The target is a bacterial peroxiredoxin, or possibly one domain of it. Its site combines a helical face with neighbouring strands and loops, and the binder is a 118-residue nanobody. All structures and outcomes here are computed predictions, with no experimental check.

Target sequence: MANSLGIFVTNPDNMQHIMGVTKAAKAKGIKVKVFFTWSGTKLTQDPAWSELVKLADDVSICADSYKKMGFNVEDVPEGLTTEKMATQAQHGDIIENYERYMTL

Starting nanobody: QVQLVESGGGLVQAGGSLRLSCAASGFTVSDWNMAWFRRAPGKEREFVAAIYAVNGLTFYTDSVKGRFTISRDHAKNTVSLQMNSLRPEDTAVYYCATFKEKSDKKYWGQGTRVTVSA

Numbering runs sequentially along each chain, without an antibody scheme. At the start, the binder's framework residues Phe37, Arg45 and Phe47 meet the target's helical stretch from Gln88 to Glu96. CDR2 sits against target Phe8, Trp38 and His91, while CDR3 follows the target strand from Arg100 to Thr103. Each step is made from, and compared with, the best design so far, called the template.

## Step 1: Thr58 to Trp, Lys106 to Val

With both substitutions included, the binder is expected to underperform the template. In CDR2, Thr58 only grazes target Trp38, but Lys106 in CDR3 hydrogen-bonds to the backbone of target Ile95 and Tyr98. Valine's side chain cannot make those bonds, though with paired changes and no reliable pose, neither can be singled out.

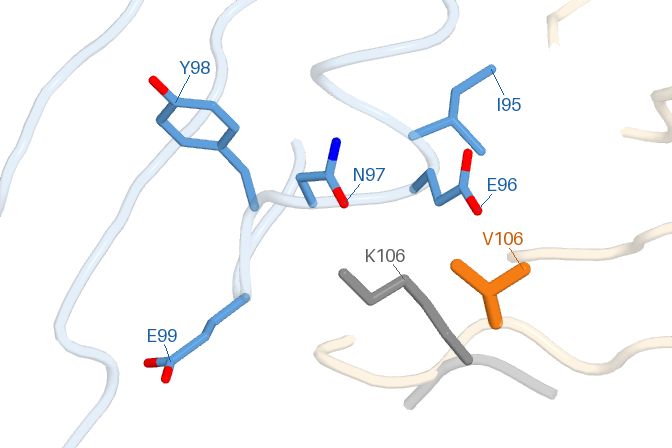
Lys106 to Val beside target Ile95 through Glu99, with the old side chain gray, the new one orange and target residues blue. Only one of the repeated predictions is pictured each time, with dashes for its possible hydrogen bonds; the discussion ignores those that don't recur across predictions.

## Step 2: Phe59 to Met

If Phe59 becomes Met, the target is predicted to find the binder a looser partner. In CDR2, Phe59 rests against target Phe8, Trp38, Gln88 and His91. The variant cannot be placed with confidence, but a flexible chain may suit this largely aromatic patch less well than a ring.

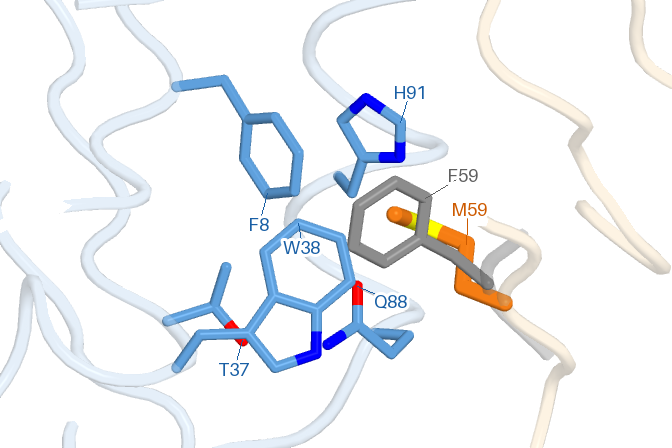
Phe59 to Met near target Phe8, Trp38, Gln88 and His91.

## Step 3: Ser103 to Gln

Ser103 to Gln is predicted to weaken binding. Either residue makes only glancing contact from CDR3, so the cost may be indirect. Binder Glu101 takes over from Lys102 against target Met102, and binder Lys106 loses its hydrogen bond to the target backbone at Ile95.

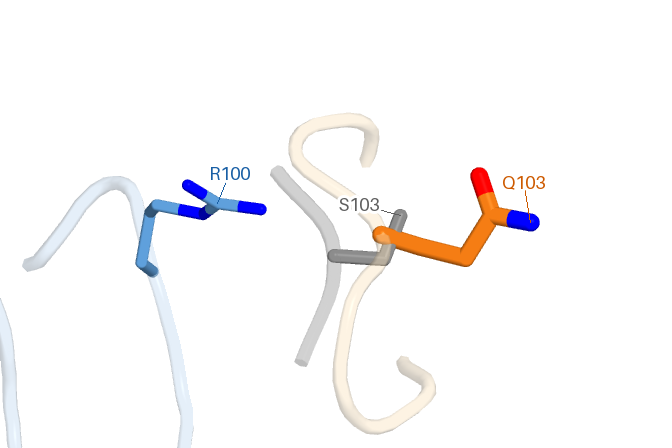
Ser103 to Gln near target Arg100.

## Step 4: Glu101 to Phe

The Glu101 to Phe variant is modelled as affinity-lowering. This CDR3 glutamate lies against target Tyr101 and hydrogen-bonds to both the backbone and side chain of target Thr103. A phenyl ring cannot replace those bonds, a plausible cause, although the new pose is uncertain.

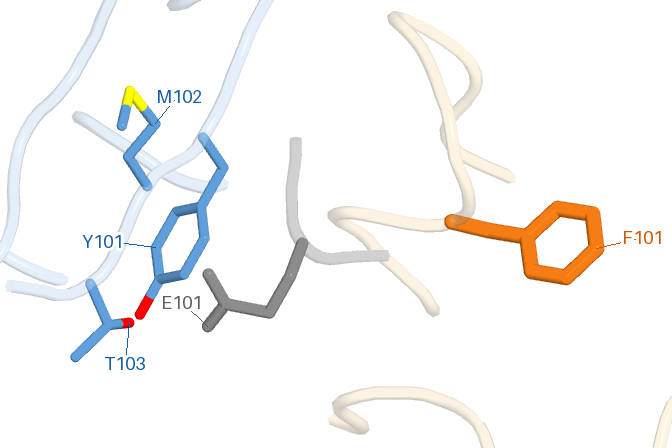
Glu101 to Phe, overlaid on the earlier pose, near target Tyr101, Met102 and Thr103.

## Step 5: Phe59 to Val, Glu101 to Tyr

Set against this pair, the template has a large predicted advantage. Valine offers less surface to the target's Trp38 patch, and tyrosine removes the carboxylate facing target Thr103. Both could matter, but no trustworthy pose emerges and their effects are not separated.

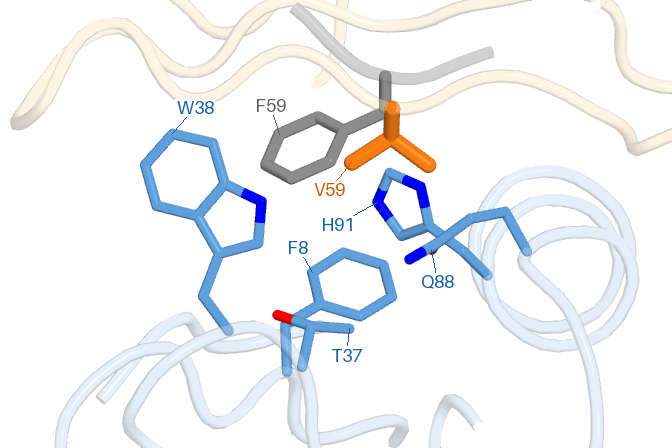
Phe59 to Val near target Phe8, Trp38, Gln88 and His91.

## Step 6: Phe59 to Pro

With Phe59 to Pro included, the binder is expected to outbind the template by a wide margin, so proline is carried forward. It keeps contact with target Trp38, Gln88 and His91 while giving up Phe8. Target Tyr101 now hydrogen-bonds to binder Asn33 and the Glu101 backbone instead of Tyr52, though Glu101 loses a bond to target Thr103. Proline restricts the backbone, which may hold CDR2 in a shape that fits this surface.

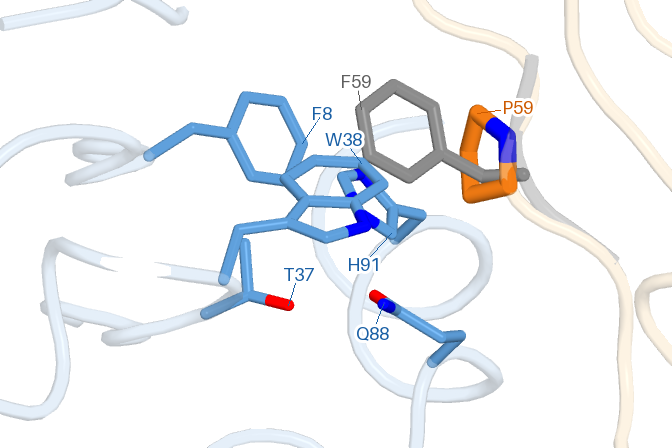
Phe59 to Pro near target Phe8, Trp38, Gln88 and His91.

## Step 7: Asn55 to Arg

If Asn55 becomes Arg, the target is predicted to find an essentially unchanged partner, and the template stays. In CDR2, Asn55 merely brushes target Thr103, whereas arginine hydrogen-bonds to target Thr10. Lost packing between binder Lys106 and target Ile95 may offset that gain.

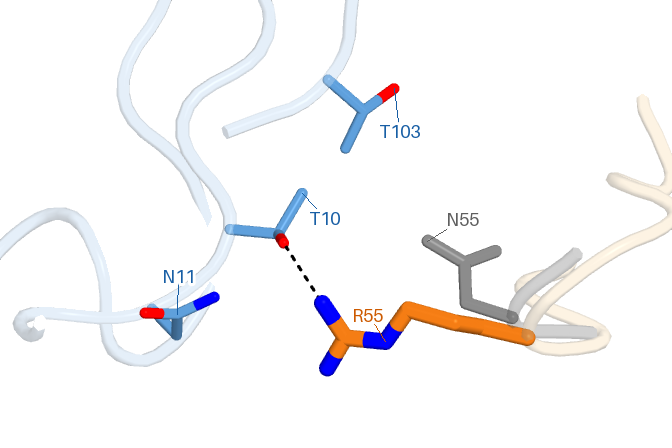
Asn55 to Arg near target Thr10, Asn11 and Thr103.

## Step 8: Pro59 to Thr

Pro59 to Thr is predicted to weaken binding sharply. Threonine removes both the backbone constraint and the ring lying against target Trp38, Gln88 and His91. That fits a role for rigidity, though there is no dependable pose to inspect.

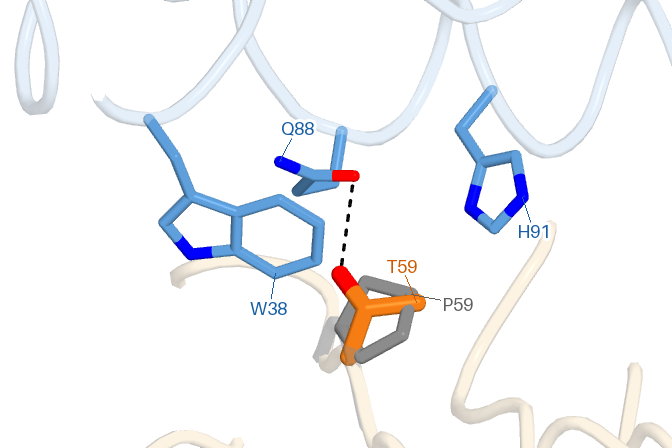
Pro59 to Thr near target Trp38, Gln88 and His91.

## Step 9: Tyr52 to Ile

The Tyr52 to Ile variant is modelled as strongly affinity-enhancing and becomes the template. In CDR2, tyrosine contacts target Phe8, His91 and Tyr101, hydrogen-bonding to His91; isoleucine contacts Phe8 and Thr103. Nearby, binder Val54 now meets target Thr103, and binder Asn55 hydrogen-bonds to target Thr10. The benefit may come from the whole loop settling differently, since the contacts at position 52 alone do not explain it.

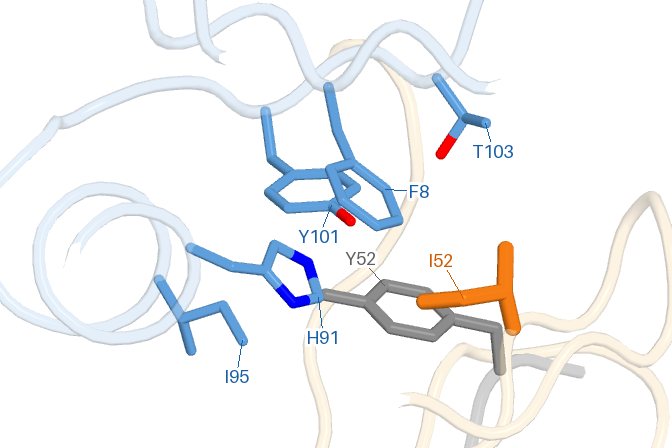
Tyr52 to Ile near target Phe8, His91, Tyr101 and Thr103.

## Step 10: Phe99 to Gln

Comparing Phe99 to Gln with the template, the predicted advantage goes to the variant, which is kept. In CDR3, phenylalanine leans on target Ile95 and Tyr101. Glutamine retains the Tyr101 contact, hydrogen-bonds to the backbone of target Glu99, and bonds through its own backbone to Tyr101. A polar amide seems better matched to the target's accessible backbone here.

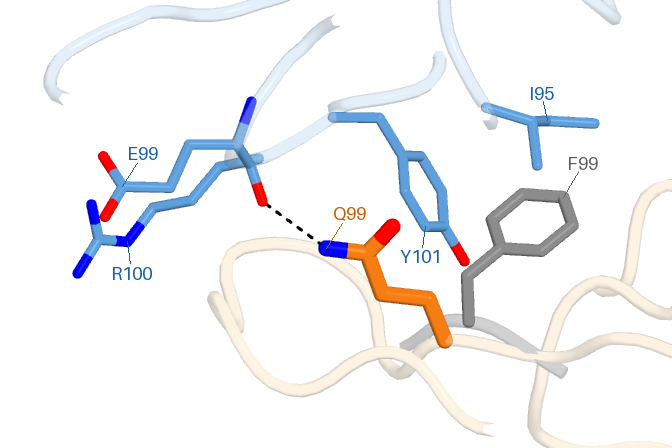
Phe99 to Gln near target Ile95, Glu99, Arg100 and Tyr101.

## Step 11: Asn55 to Arg

With Asn55 to Arg added to this newer template, the binder is expected to underperform it. Asn55 already hydrogen-bonds to target Thr10, so arginine only swaps that for a bond to the same residue's backbone. Binder Ile52 also loses contact with target Trp38, perhaps outweighing a regained bond between binder Glu101 and the target's Thr103 backbone.

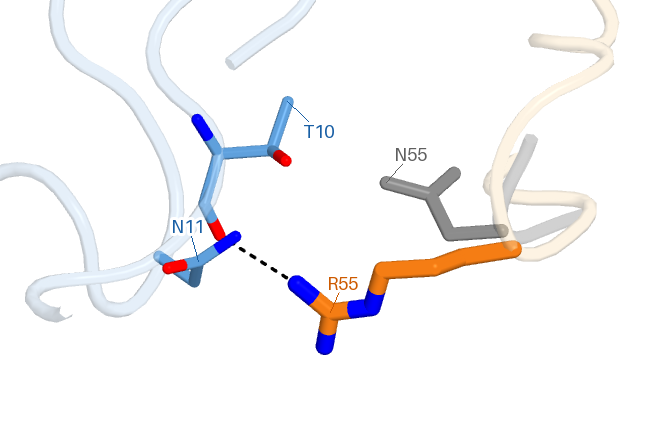
Asn55 to Arg near target Thr10 and Asn11.

## Step 12: Ile52 to Trp, Asn55 to Arg

If both substitutions go in, the target is predicted to find a tighter partner, and the pair joins the template. Where isoleucine touches target Trp38 and Thr103, tryptophan spans Phe8, His91, Ile95 and Thr103 and hydrogen-bonds to Thr103. Binder Asn33 regains its bond to target Tyr101, while binder Arg55 only skims target Thr10 and Asn11. Because arginine alone is unfavorable on the same template, the broad indole ring probably drives the gain.

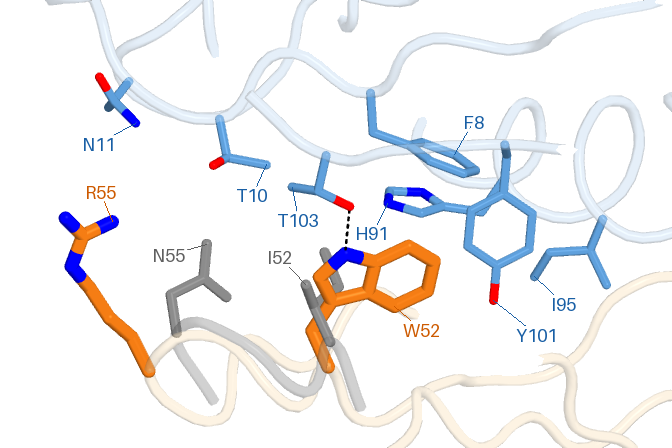
Ile52 to Trp and Asn55 to Arg near target Phe8, Thr10, His91, Ile95 and Thr103.

## Step 13: Lys102 to Phe, Lys106 to Tyr

Together these substitutions are predicted to weaken binding greatly. Binder Lys102 bonds through its backbone to target Arg100 and Tyr101 and rests on Met102, while binder Lys106 bonds to the target backbone at Ile95 and Tyr98. Bulky rings may disrupt this CDR3 arrangement, but the pose is unreliable and neither change is tested alone.

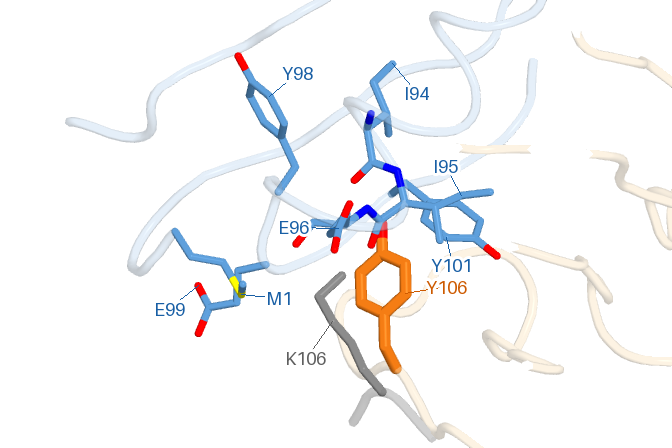
Lys106 to Tyr, overlaid on the earlier pose, near target Ile95, Tyr98 and Glu99.

## Step 14: Pro59 to Ser

The Pro59 to Ser variant is modelled as strongly affinity-lowering. Serine still touches target Gln88 and His91 but loses Trp38, and a new backbone hydrogen bond from binder Tyr60 to target Gln88 does not compensate. Proline's rigidity and nonpolar ring may both be missed.

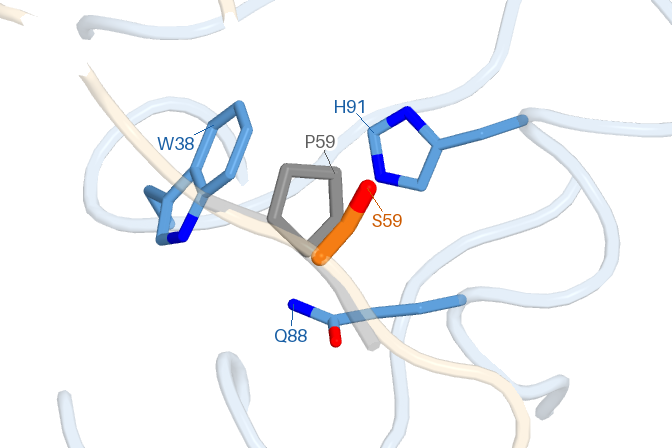
Pro59 to Ser near target Trp38, Gln88 and His91.

## Step 15: Glu101 to Leu

Between Glu101 to Leu and the template, predicted binding heavily favors the template. Glutamate lies along target Tyr101, Met102 and Thr103, hydrogen-bonding to the last. Leucine yields no convincing pose, and as with phenylalanine, the likely problem is the loss of polar contacts.

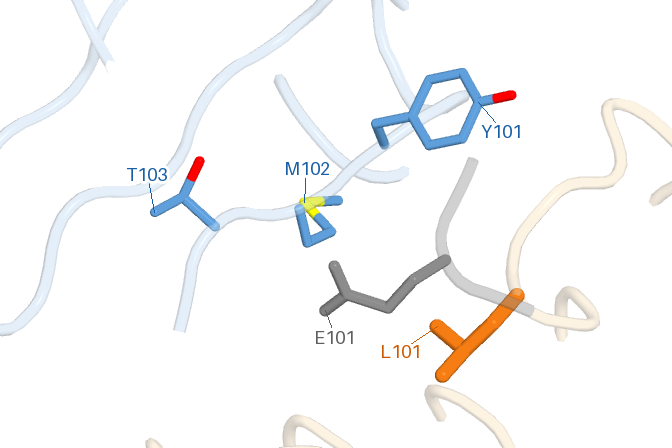
Glu101 to Leu near target Tyr101, Met102 and Thr103.

## Step 16: Trp52 to Leu

As long as it carries Trp52 to Leu, the binder is expected to fall short of the template. Tryptophan's broad packing and its bond to target Thr103 give way to faint contacts with target Thr10, Trp38 and His91, and binder Asn33 loses its bond to target Tyr101. Since isoleucine outranks tyrosine earlier, shape probably matters as well as size.

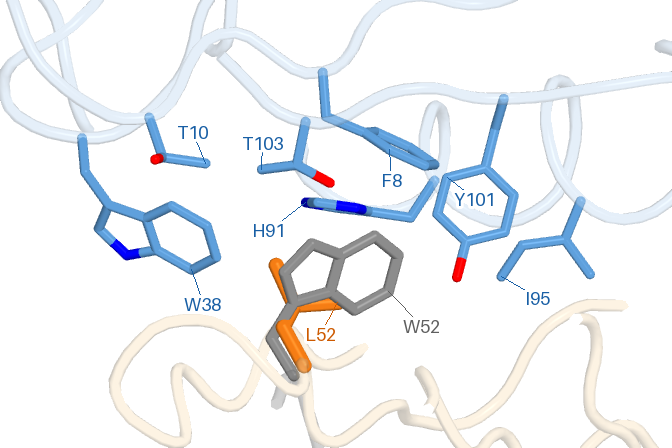
Trp52 to Leu near target Phe8, His91, Ile95 and Thr103.

## The resulting design

The best design overall comes from step 12 and ranks far above the start, with a confidently predicted interface. It carries Tyr52 to Trp, Asn55 to Arg, Phe59 to Pro and Phe99 to Gln.

Final sequence: QVQLVESGGGLVQAGGSLRLSCAASGFTVSDWNMAWFRRAPGKEREFVAAIWAVRGLTPYTDSVKGRFTISRDHAKNTVSLQMNSLRPEDTAVYYCATQKEKSDKKYWGQGTRVTVSA

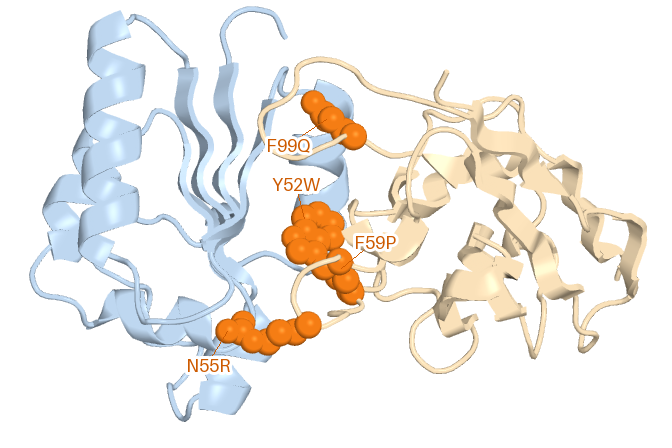
The final complex, with the target pale blue, the binder pale orange and side chains that differ from the start as orange spheres.

In CDR2, the predictions favor a rigid proline at 59 against target Trp38, and a tryptophan at 52 that covers target Phe8, His91 and Ile95 while bonding to Thr103. Binder Arg55 shows no benefit on its own. In CDR3, they favor polar side chains that can bond to the target backbone, namely Gln99, Glu101 and Lys106, with the Lys102 backbone pairing along the target strand. Framework Phe37 and Phe47 cover the target helix and binder Arg45 forms a salt bridge with target Glu96, though these positions are never varied.

The predictions argue against flexible or small polar residues at binder position 59, leucine at 52, hydrophobic residues at 101, glutamine at 103, and replacing the lysines at 102 and 106 together with aromatics.